The target is an ester cyclase from the Terrabacteria group, or possibly one domain of it.

Target sequence: MTLNPMDFATRFFKGQDELKGLLKPELCAPTYVAEIVGFPPMDAAGHGEFGRAFYAAFPDIYHTIDEALSTDDGIVVRFTLRGTHKAPFMGIPATNRVITVSAIVLLTVVNDQVTHLRAIFDQLGMMRQLGVVPS

Starting nanobody binder, numbered sequentially along the chain: QVQLVETGGGSVQAGDSLTLSCAASERINSFFAVGWYRQVPGKEREPVAALYISINLTNYADSVEGRFTISRDNAKNTMYLRMSSLKPEDTAVYYCAAVKVFSTSDEPDYWGQGTQVTVSS

Predicted starting complex, target first:
Amino acid sequence: MTLNPMDFATRFFKGQDELKGLLKPELCAPTYVAEIVGFPPMDAAGHGEFGRAFYAAFPDIYHTIDEALSTDDGIVVRFTLRGTHKAPFMGIPATNRVITVSAIVLLTVVNDQVTHLRAIFDQLGMMRQLGVVPS
Amino acid sequence: QVQLVETGGGSVQAGDSLTLSCAASERINSFFAVGWYRQVPGKEREPVAALYISINLTNYADSVEGRFTISRDNAKNTMYLRMSSLKPEDTAVYYCAAVKVFSTSDEPDYWGQGTQVTVSS
Repeated sequence: MTLNPMDFATRFFKGQDELKGLLKPELCAPTYVAEIVGFPPMDAAGHGEFGRAFYAAFPDIYHTIDEALSTDDGIVVRFTLRGTHKAPFMGIPATNRVITVSAIVLLTVVNDQVTHLRAIFDQLGMMRQLGVVPS
Repeated sequence: QVQLVETGGGSVQAGDSLTLSCAASERINSFFAVGWYRQVPGKEREPVAALYISINLTNYADSVEGRFTISRDNAKNTMYLRMSSLKPEDTAVYYCAAVKVFSTSDEPDYWGQGTQVTVSS
């Protein structure tokens, strides 16, 4: 059976948009681990809290799935997050600035569930757009 | 539950150096950011230095740029503020602070009790 990468990416990340940062539990294996560059490894609950912090601070934040590709054991997704900084975020008072942040994510998928997420997103670009560090 | 404890404050003369230490009850690398603030009586607490852990980036207040250096020792769960070329205007209570990963606060989540630095002319 062939995993459709765009369909799965949409269910996973647009699902996160629907749940305001939490992950759809049916899409996460019991052994789910997220490894996002620069952060400690997270289980599904921890990754959900990571997402909730973003959606709390950027209530209009939204994934745009730019591309999704099949791999031998899952998918690779490139997406863009866009949102407006309307509430406190990780020690930063609301700035009302818009962010546009690119990310690449590798998902390992077994039986329609993610077992491992590995990601990098443009954290420095985000901080510059928020005005926290010089351009 | 997180505790931050500053040490190393004291009285010095203008031009001297002083290093502050902040011991944390958790690993420094478990925070999103760590930093130092200072407060002069009658004024609001102001940021002095920040270290953004995930991108290993330092940022300093204009008034201390080039004179102060924030650093960390992960094995000791300790961060530092090395202060050189001290001026009387640097006299303040210095606080270490930390922002937890995924914080929804507009300020640091954890604060130390503060340590006094006094710089005489």

None of these binders has been made or assayed, so every structure and effect on binding is a computed prediction.

Problem: The first candidate changes the binder's S to T at position 54, in CDR2. The serine lies against the target's G38 and F39 and hydrogen-bonds to its Q123. What does an added methyl group do?

Solution: The candidate is predicted to bind better and becomes the reference. T54 keeps the same partners and the hydrogen bond. The methyl may fill the space more snugly or steady the hydroxyl.

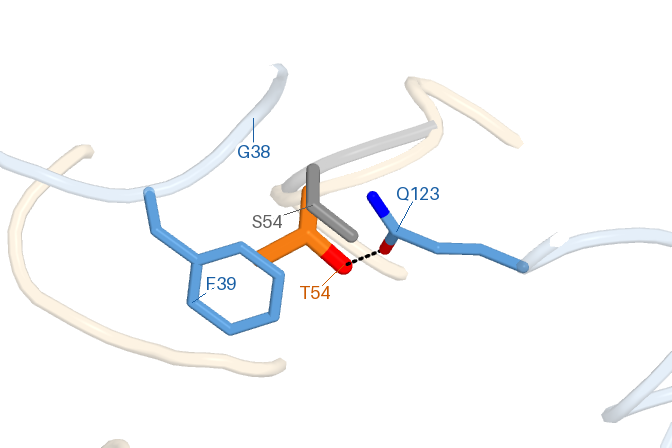
S to T at position 54 beside target G38, F39 and Q123, with the old side chain gray, the new one orange and target residues blue. The close-ups each come from a single predicted structure, whose polar contacts are dashed; a bond that most other predictions lack is treated as absent in the text.

Problem: Suppose the binder goes back from T to S at position 54 and takes T to E at position 104, in CDR3. T54 meets target G38, F39 and Q123, while T104 only grazes target P88. How does the pair fare?

Solution: It ranks lower, and the reference stays. E104 forms a salt bridge with target R52, but S54 loses contact with F39. The new charge pair apparently fails to compensate for giving up threonine.

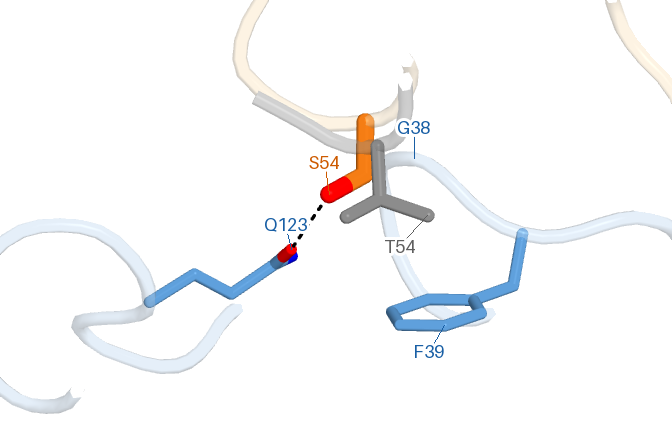
T to S at position 54, with target G38, F39 and Q123.

Problem: Take S to M at position 30, in CDR1, with D to G at position 106, in CDR3. Binder S30 has no steady partner, and D106 rests on target P88 and P93. What follows?

Solution: This candidate is superior by the score, and both mutations enter the reference. M30 reaches target P40, while G106 brushes target P88, G91, I92 and P93. A new nonpolar contact could help, as could removing a charge beside two prolines, but their shares cannot be separated.

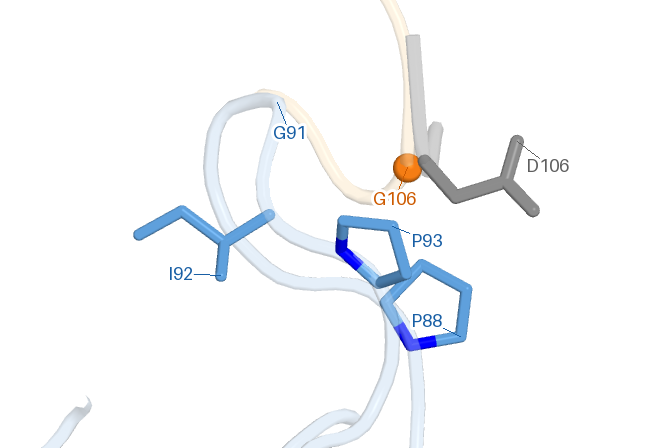
D to G at position 106, with target P88, G91, I92 and P93.

Problem: Binder V99, in CDR3, sits against target M90 and G91, and G106 skims the stretch around target P88 and P93. What comes of V to T at position 99 with G to S at position 106?

Solution: The pair is predicted to impair binding and is dropped. S106 settles against the target's two prolines, but T99 keeps only M90. Both mutations add a hydroxyl beside largely nonpolar surface, which may be a poor match.

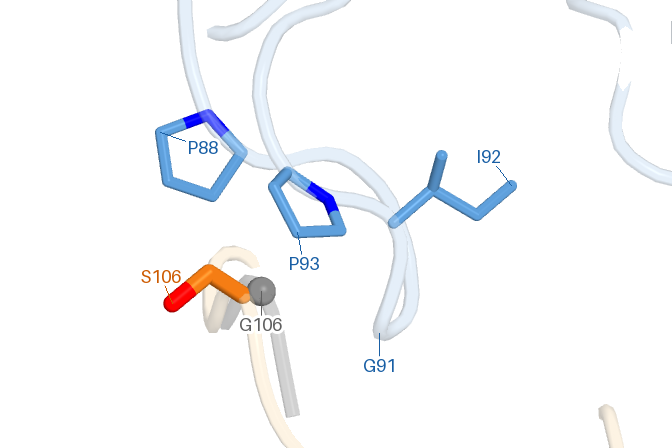
G to S at position 106, with target P88, G91, I92 and P93.

Problem: Consider L to G at position 57 and S to Y at position 105. Binder L57 leans on target V133, and S105 makes a backbone hydrogen bond with target G91. Can one site shrink while the other grows?

Solution: The candidate ranks far lower. Y105 preserves the backbone bond, but G57 has no stable contact. Binder I55 gains target M127, while binder M30 leaves target P40. Losing the nonpolar cover over V133 is a plausible cost, though the bulky tyrosine may contribute.

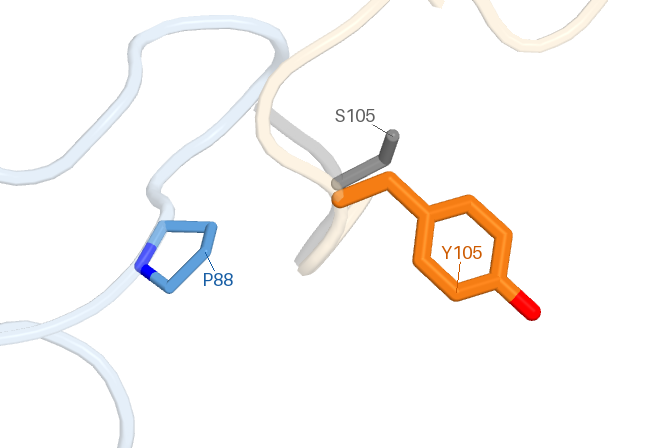
S to Y at position 105, with target P88.

Problem: In the reference, binder I55 touches target Q123 and L124, and binder T104 now rests on target A53. What happens with I to L at position 55 and T to D at position 104?

Solution: Predicted binding is worse. L55 keeps both partners, but D104 gives up A53 and scarcely reaches target P88, and binder F32 loses target F39. As with glutamate earlier, an acid at 104 accompanies a decline, although neither acid is tried alone.

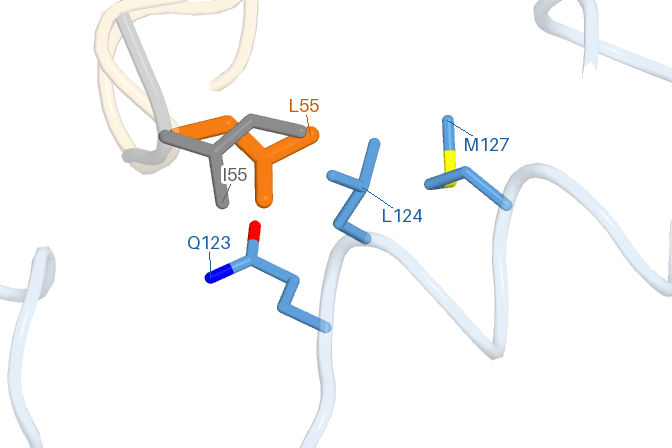
I to L at position 55, with target Q123, L124 and M127.

Problem: Now the mutations are L to Q at position 57 and V to I at position 99. The binder's leucine covers target V133, and its valine meets target M90 and G91. Which way does the ranking move?

Solution: It moves lower, so neither is kept. I99 retains both partners, Q57 trades V133 for target L124, and binder I55 picks up target M127. A polar amide probably suits this greasy patch poorly, though the extra carbon at 99 could also matter.

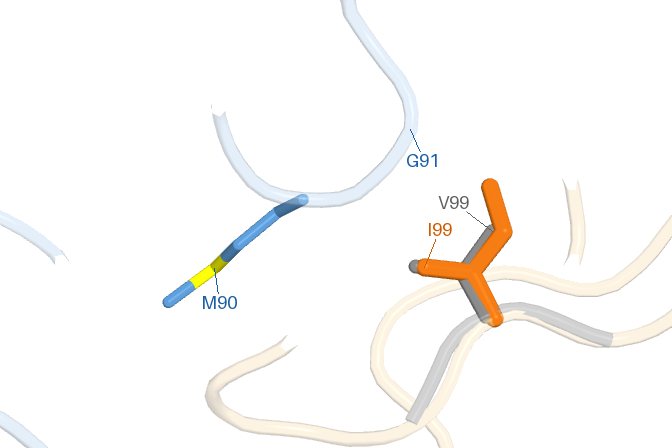
V to I at position 99, with target M90 and G91.

Problem: What about L to I at position 57 together with F to N at position 102? Binder L57 contacts target V133, and the ring of F102 lies against target M42 and F50.

Solution: These mutations are predicted to improve binding, and the reference takes both. I57 still covers V133, while N102 leaves M42 and lies against target E49 and F50. An amide may be a better neighbor for glutamate than a phenyl ring is, or isoleucine may fit V133 better. Neither can be credited alone.

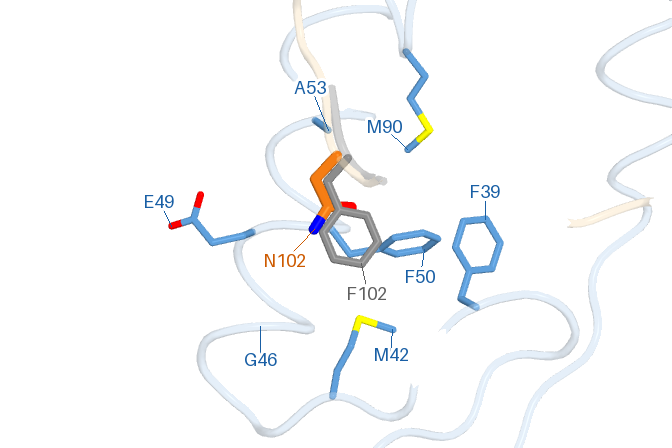
F to N at position 102, with target M42, E49, F50 and neighbors.

Problem: Binder N102 now adjoins target E49 and F50, and S105 bonds through its backbone to target G91. How do N to D at position 102 and S to T at position 105 compare?

Solution: They are inferior by the score. T105 keeps the backbone bond, but D102 makes only glancing contact with target E49, F50, A53 and M90. Repulsion between the aspartate and E49 is a reasonable inference.

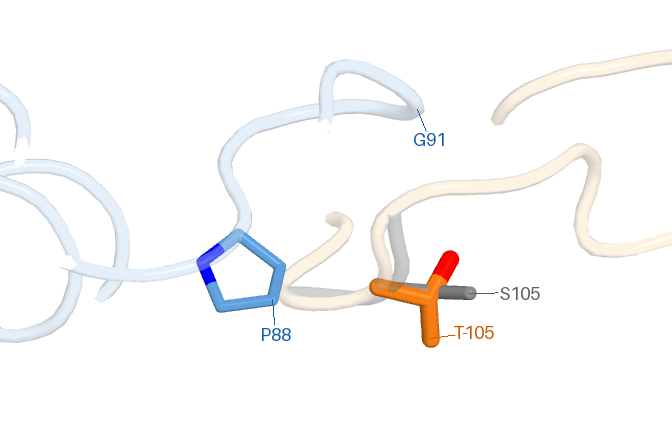
S to T at position 105, with target P88 and G91.

Problem: Binder Y52, in CDR2, spans target M127, V132 and V133, whereas binder E107 hardly touches target G91. What is the effect of Y to F at position 52 with E to W at position 107?

Solution: The candidate is predicted to bind far worse. F52 exchanges V133 for target I92, and W107 lands on target P88 and P93. Binder I57, N59 and T104 gain contacts, but M30 loses target P40, V99 loses target G91, and S103 loses its backbone bond to target M90. The new packing seems to come at the expense of established anchors.

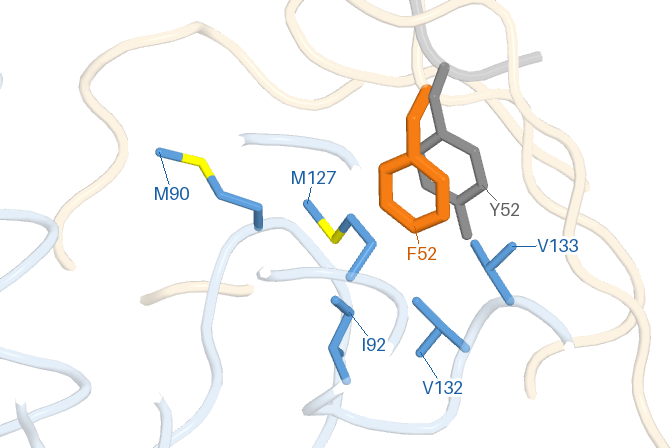
Y to F at position 52, with target M90, I92, M127, V132 and V133.

Problem: Try T to L at position 54 and V to M at position 99. Binder T54 meets target G38 and F39 and bonds to Q123, while V99 adjoins target M90 and G91. Do larger nonpolar side chains suit these sites?

Solution: The pair ranks far lower, and no reliable bound arrangement emerges, so there are no contacts to read. Leucine cannot supply threonine's side-chain hydrogen bond, and either replacement might be too large.

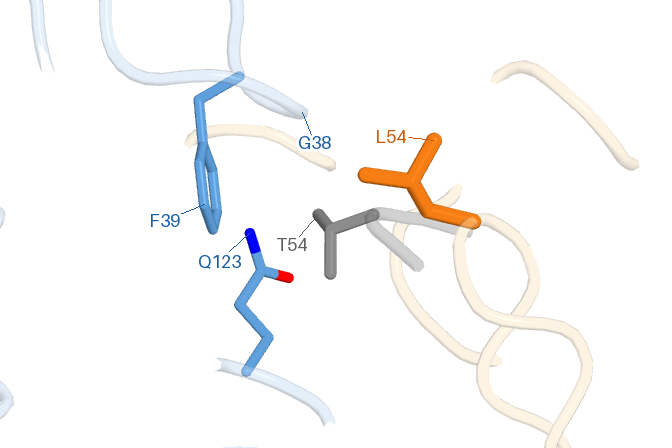
T to L at position 54, with target G38, F39 and Q123.

Problem: Binder S103 lies against target M90, with a hydrogen bond joining their backbones, and T104 touches target A53. What results from S to K at position 103 and T to A at position 104?

Solution: Predicted binding is much worse, and the binder shifts on the target. K103 loses M90 and only grazes A53, while A104 skims target R52, A53 and A56. Binder I57, N59 and N102 make new contacts, but M30, Y52 and T54 each lose one. The lost backbone bond may have been holding CDR3 in place.

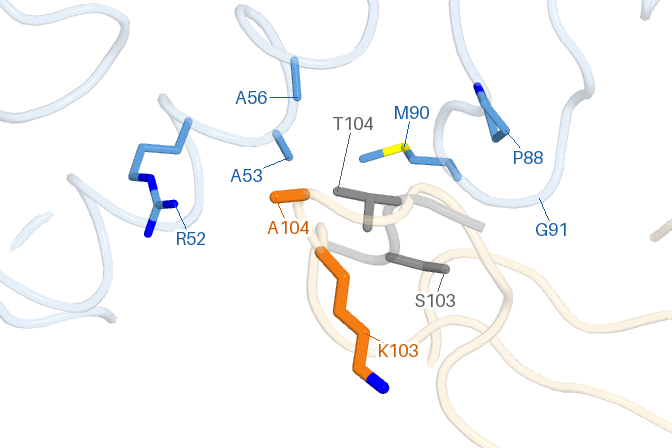
S to K at position 103 and T to A at position 104, with target R52, A53, A56 and M90.

Problem: Binder M30 touches target P40, and V99 touches target M90 and G91. Where does a candidate with M to I at position 30 and V to M at position 99 land?

Solution: It is far inferior by the score, and its placement on the target is uncertain. Both candidates carrying M99 behave this way, which casts suspicion on the long side chain there without isolating it.

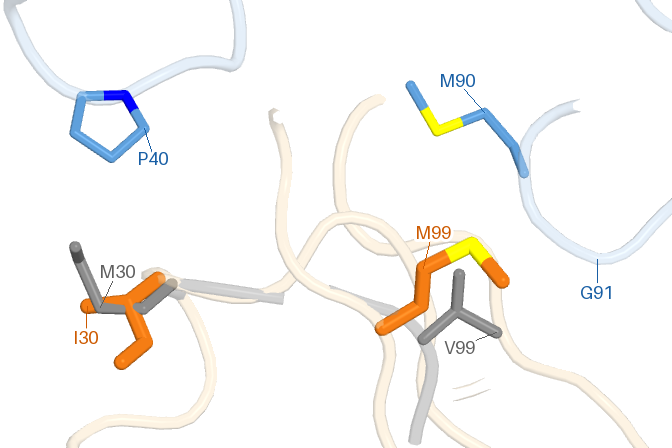
M to I at position 30 and V to M at position 99, with target P40, M90 and G91.

Problem: Binder S103 and S105 bond through their backbones to target M90 and G91, respectively, and S103 also presses against M90. Does it matter if we make S to G at position 103 and S to T at position 105?

Solution: The mutations are predicted to impair binding. Both hydrogen bonds survive, but G103 loses the packing against M90 and may loosen the loop. T105 has now appeared in two lower-ranked candidates, so it may share the cost.

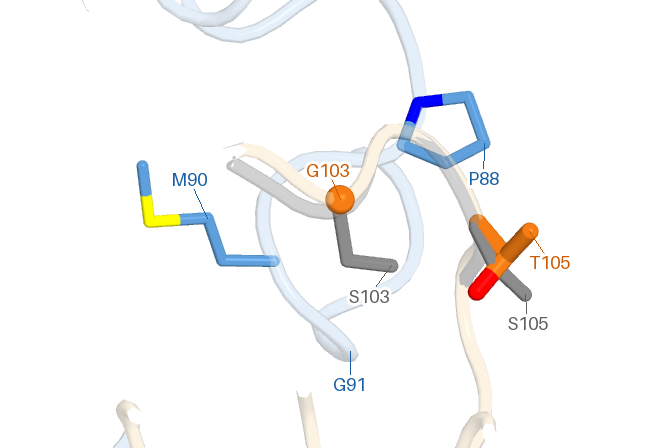
S to G at position 103 and S to T at position 105, with target P88, M90 and G91.

Problem: Here we have V to P at position 99 and N to L at position 102. The binder's valine contacts target M90 and G91, and its asparagine contacts target E49 and F50. What should we expect?

Solution: The candidate ranks far lower and yields no trustworthy model of the complex. Proline restricts the backbone and could distort the base of CDR3, but without dependable contacts that remains a guess.

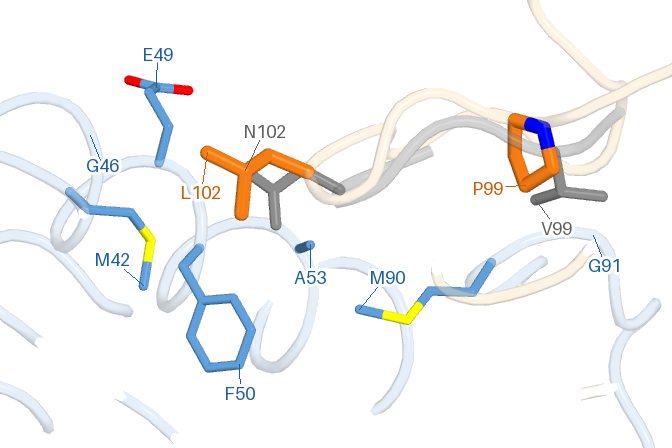
V to P at position 99 and N to L at position 102, with target E49, F50, M90 and G91.

Problem: Binder I57 covers target V133, and V99 meets target M90 and G91. How much changes with I to L at position 57 and V to L at position 99?

Solution: The candidate is predicted to bind far worse. Both leucines keep their partners, yet binder Y52 loses target V133, N102 loses target F50, and S103 no longer packs against target M90. Since earlier references carry L57, the likelier cause is L99, whose bulk may displace the neighboring loop.

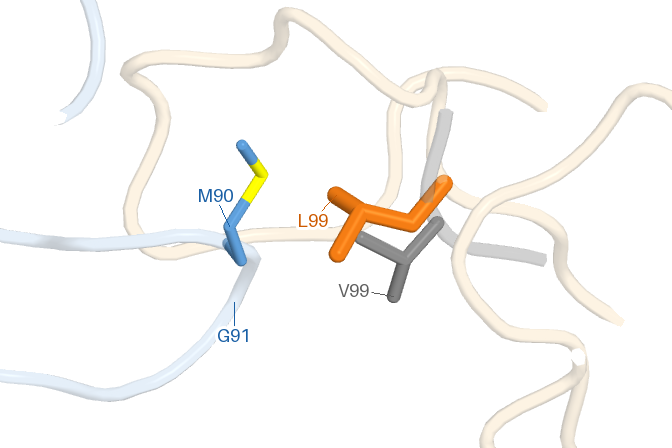
V to L at position 99, with target M90 and G91.

The best design is the standing reference, which ranks far higher than the start and has a confidently predicted interface. It carries S to M at position 30, S to T at position 54, L to I at position 57, F to N at position 102 and D to G at position 106.

Final sequence: QVQLVETGGGSVQAGDSLTLSCAASERINMFFAVGWYRQVPGKEREPVAALYITINITNYADSVEGRFTISRDNAKNTMYLRMSSLKPEDTAVYYCAAVKVNSTSGEPDYWGQGTQVTVSS

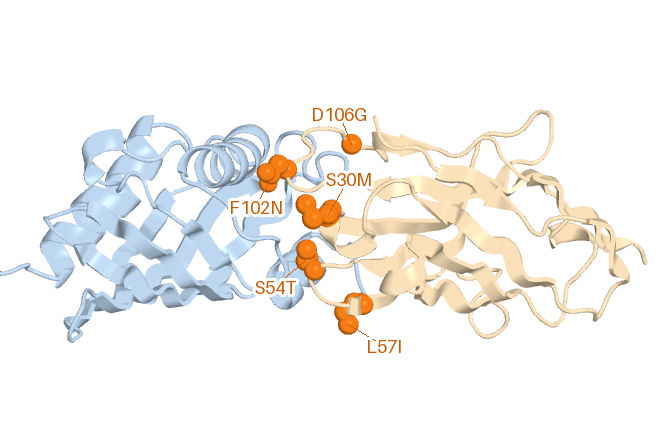
The whole final complex, with the target pale blue, the binder pale orange and the side chains that differ from the start as orange spheres.

What does this target want? The predictions favor a compact CDR3 along the target's M90 and G91, with valine at binder position 99 and serines at 103 and 105, whose backbones make the hydrogen bonds. Nearby they favor a neutral amide at 102 beside target E49 and F50, threonine at 104 against target A53, and glycine at 106.

Elsewhere, the favored surface is mostly nonpolar: binder M30 on target P40, F32 on target F39, M90 and M127, V101 on target F39, Y52 on target M127, V132 and V133, I55 on target Q123 and L124, and I57 on target V133. Binder T54 and N59 add hydrogen bonds to target Q123 and the V132 backbone. Only the preference for threonine over serine at 54 rests on a lone mutation, so the others are less certain.

The predictions argue against replacing the binder's V99, against acids at 102 or 104, against glycine or glutamine at 57, and against bulky additions that disturb the backbone pairing with the target's M90 and G91.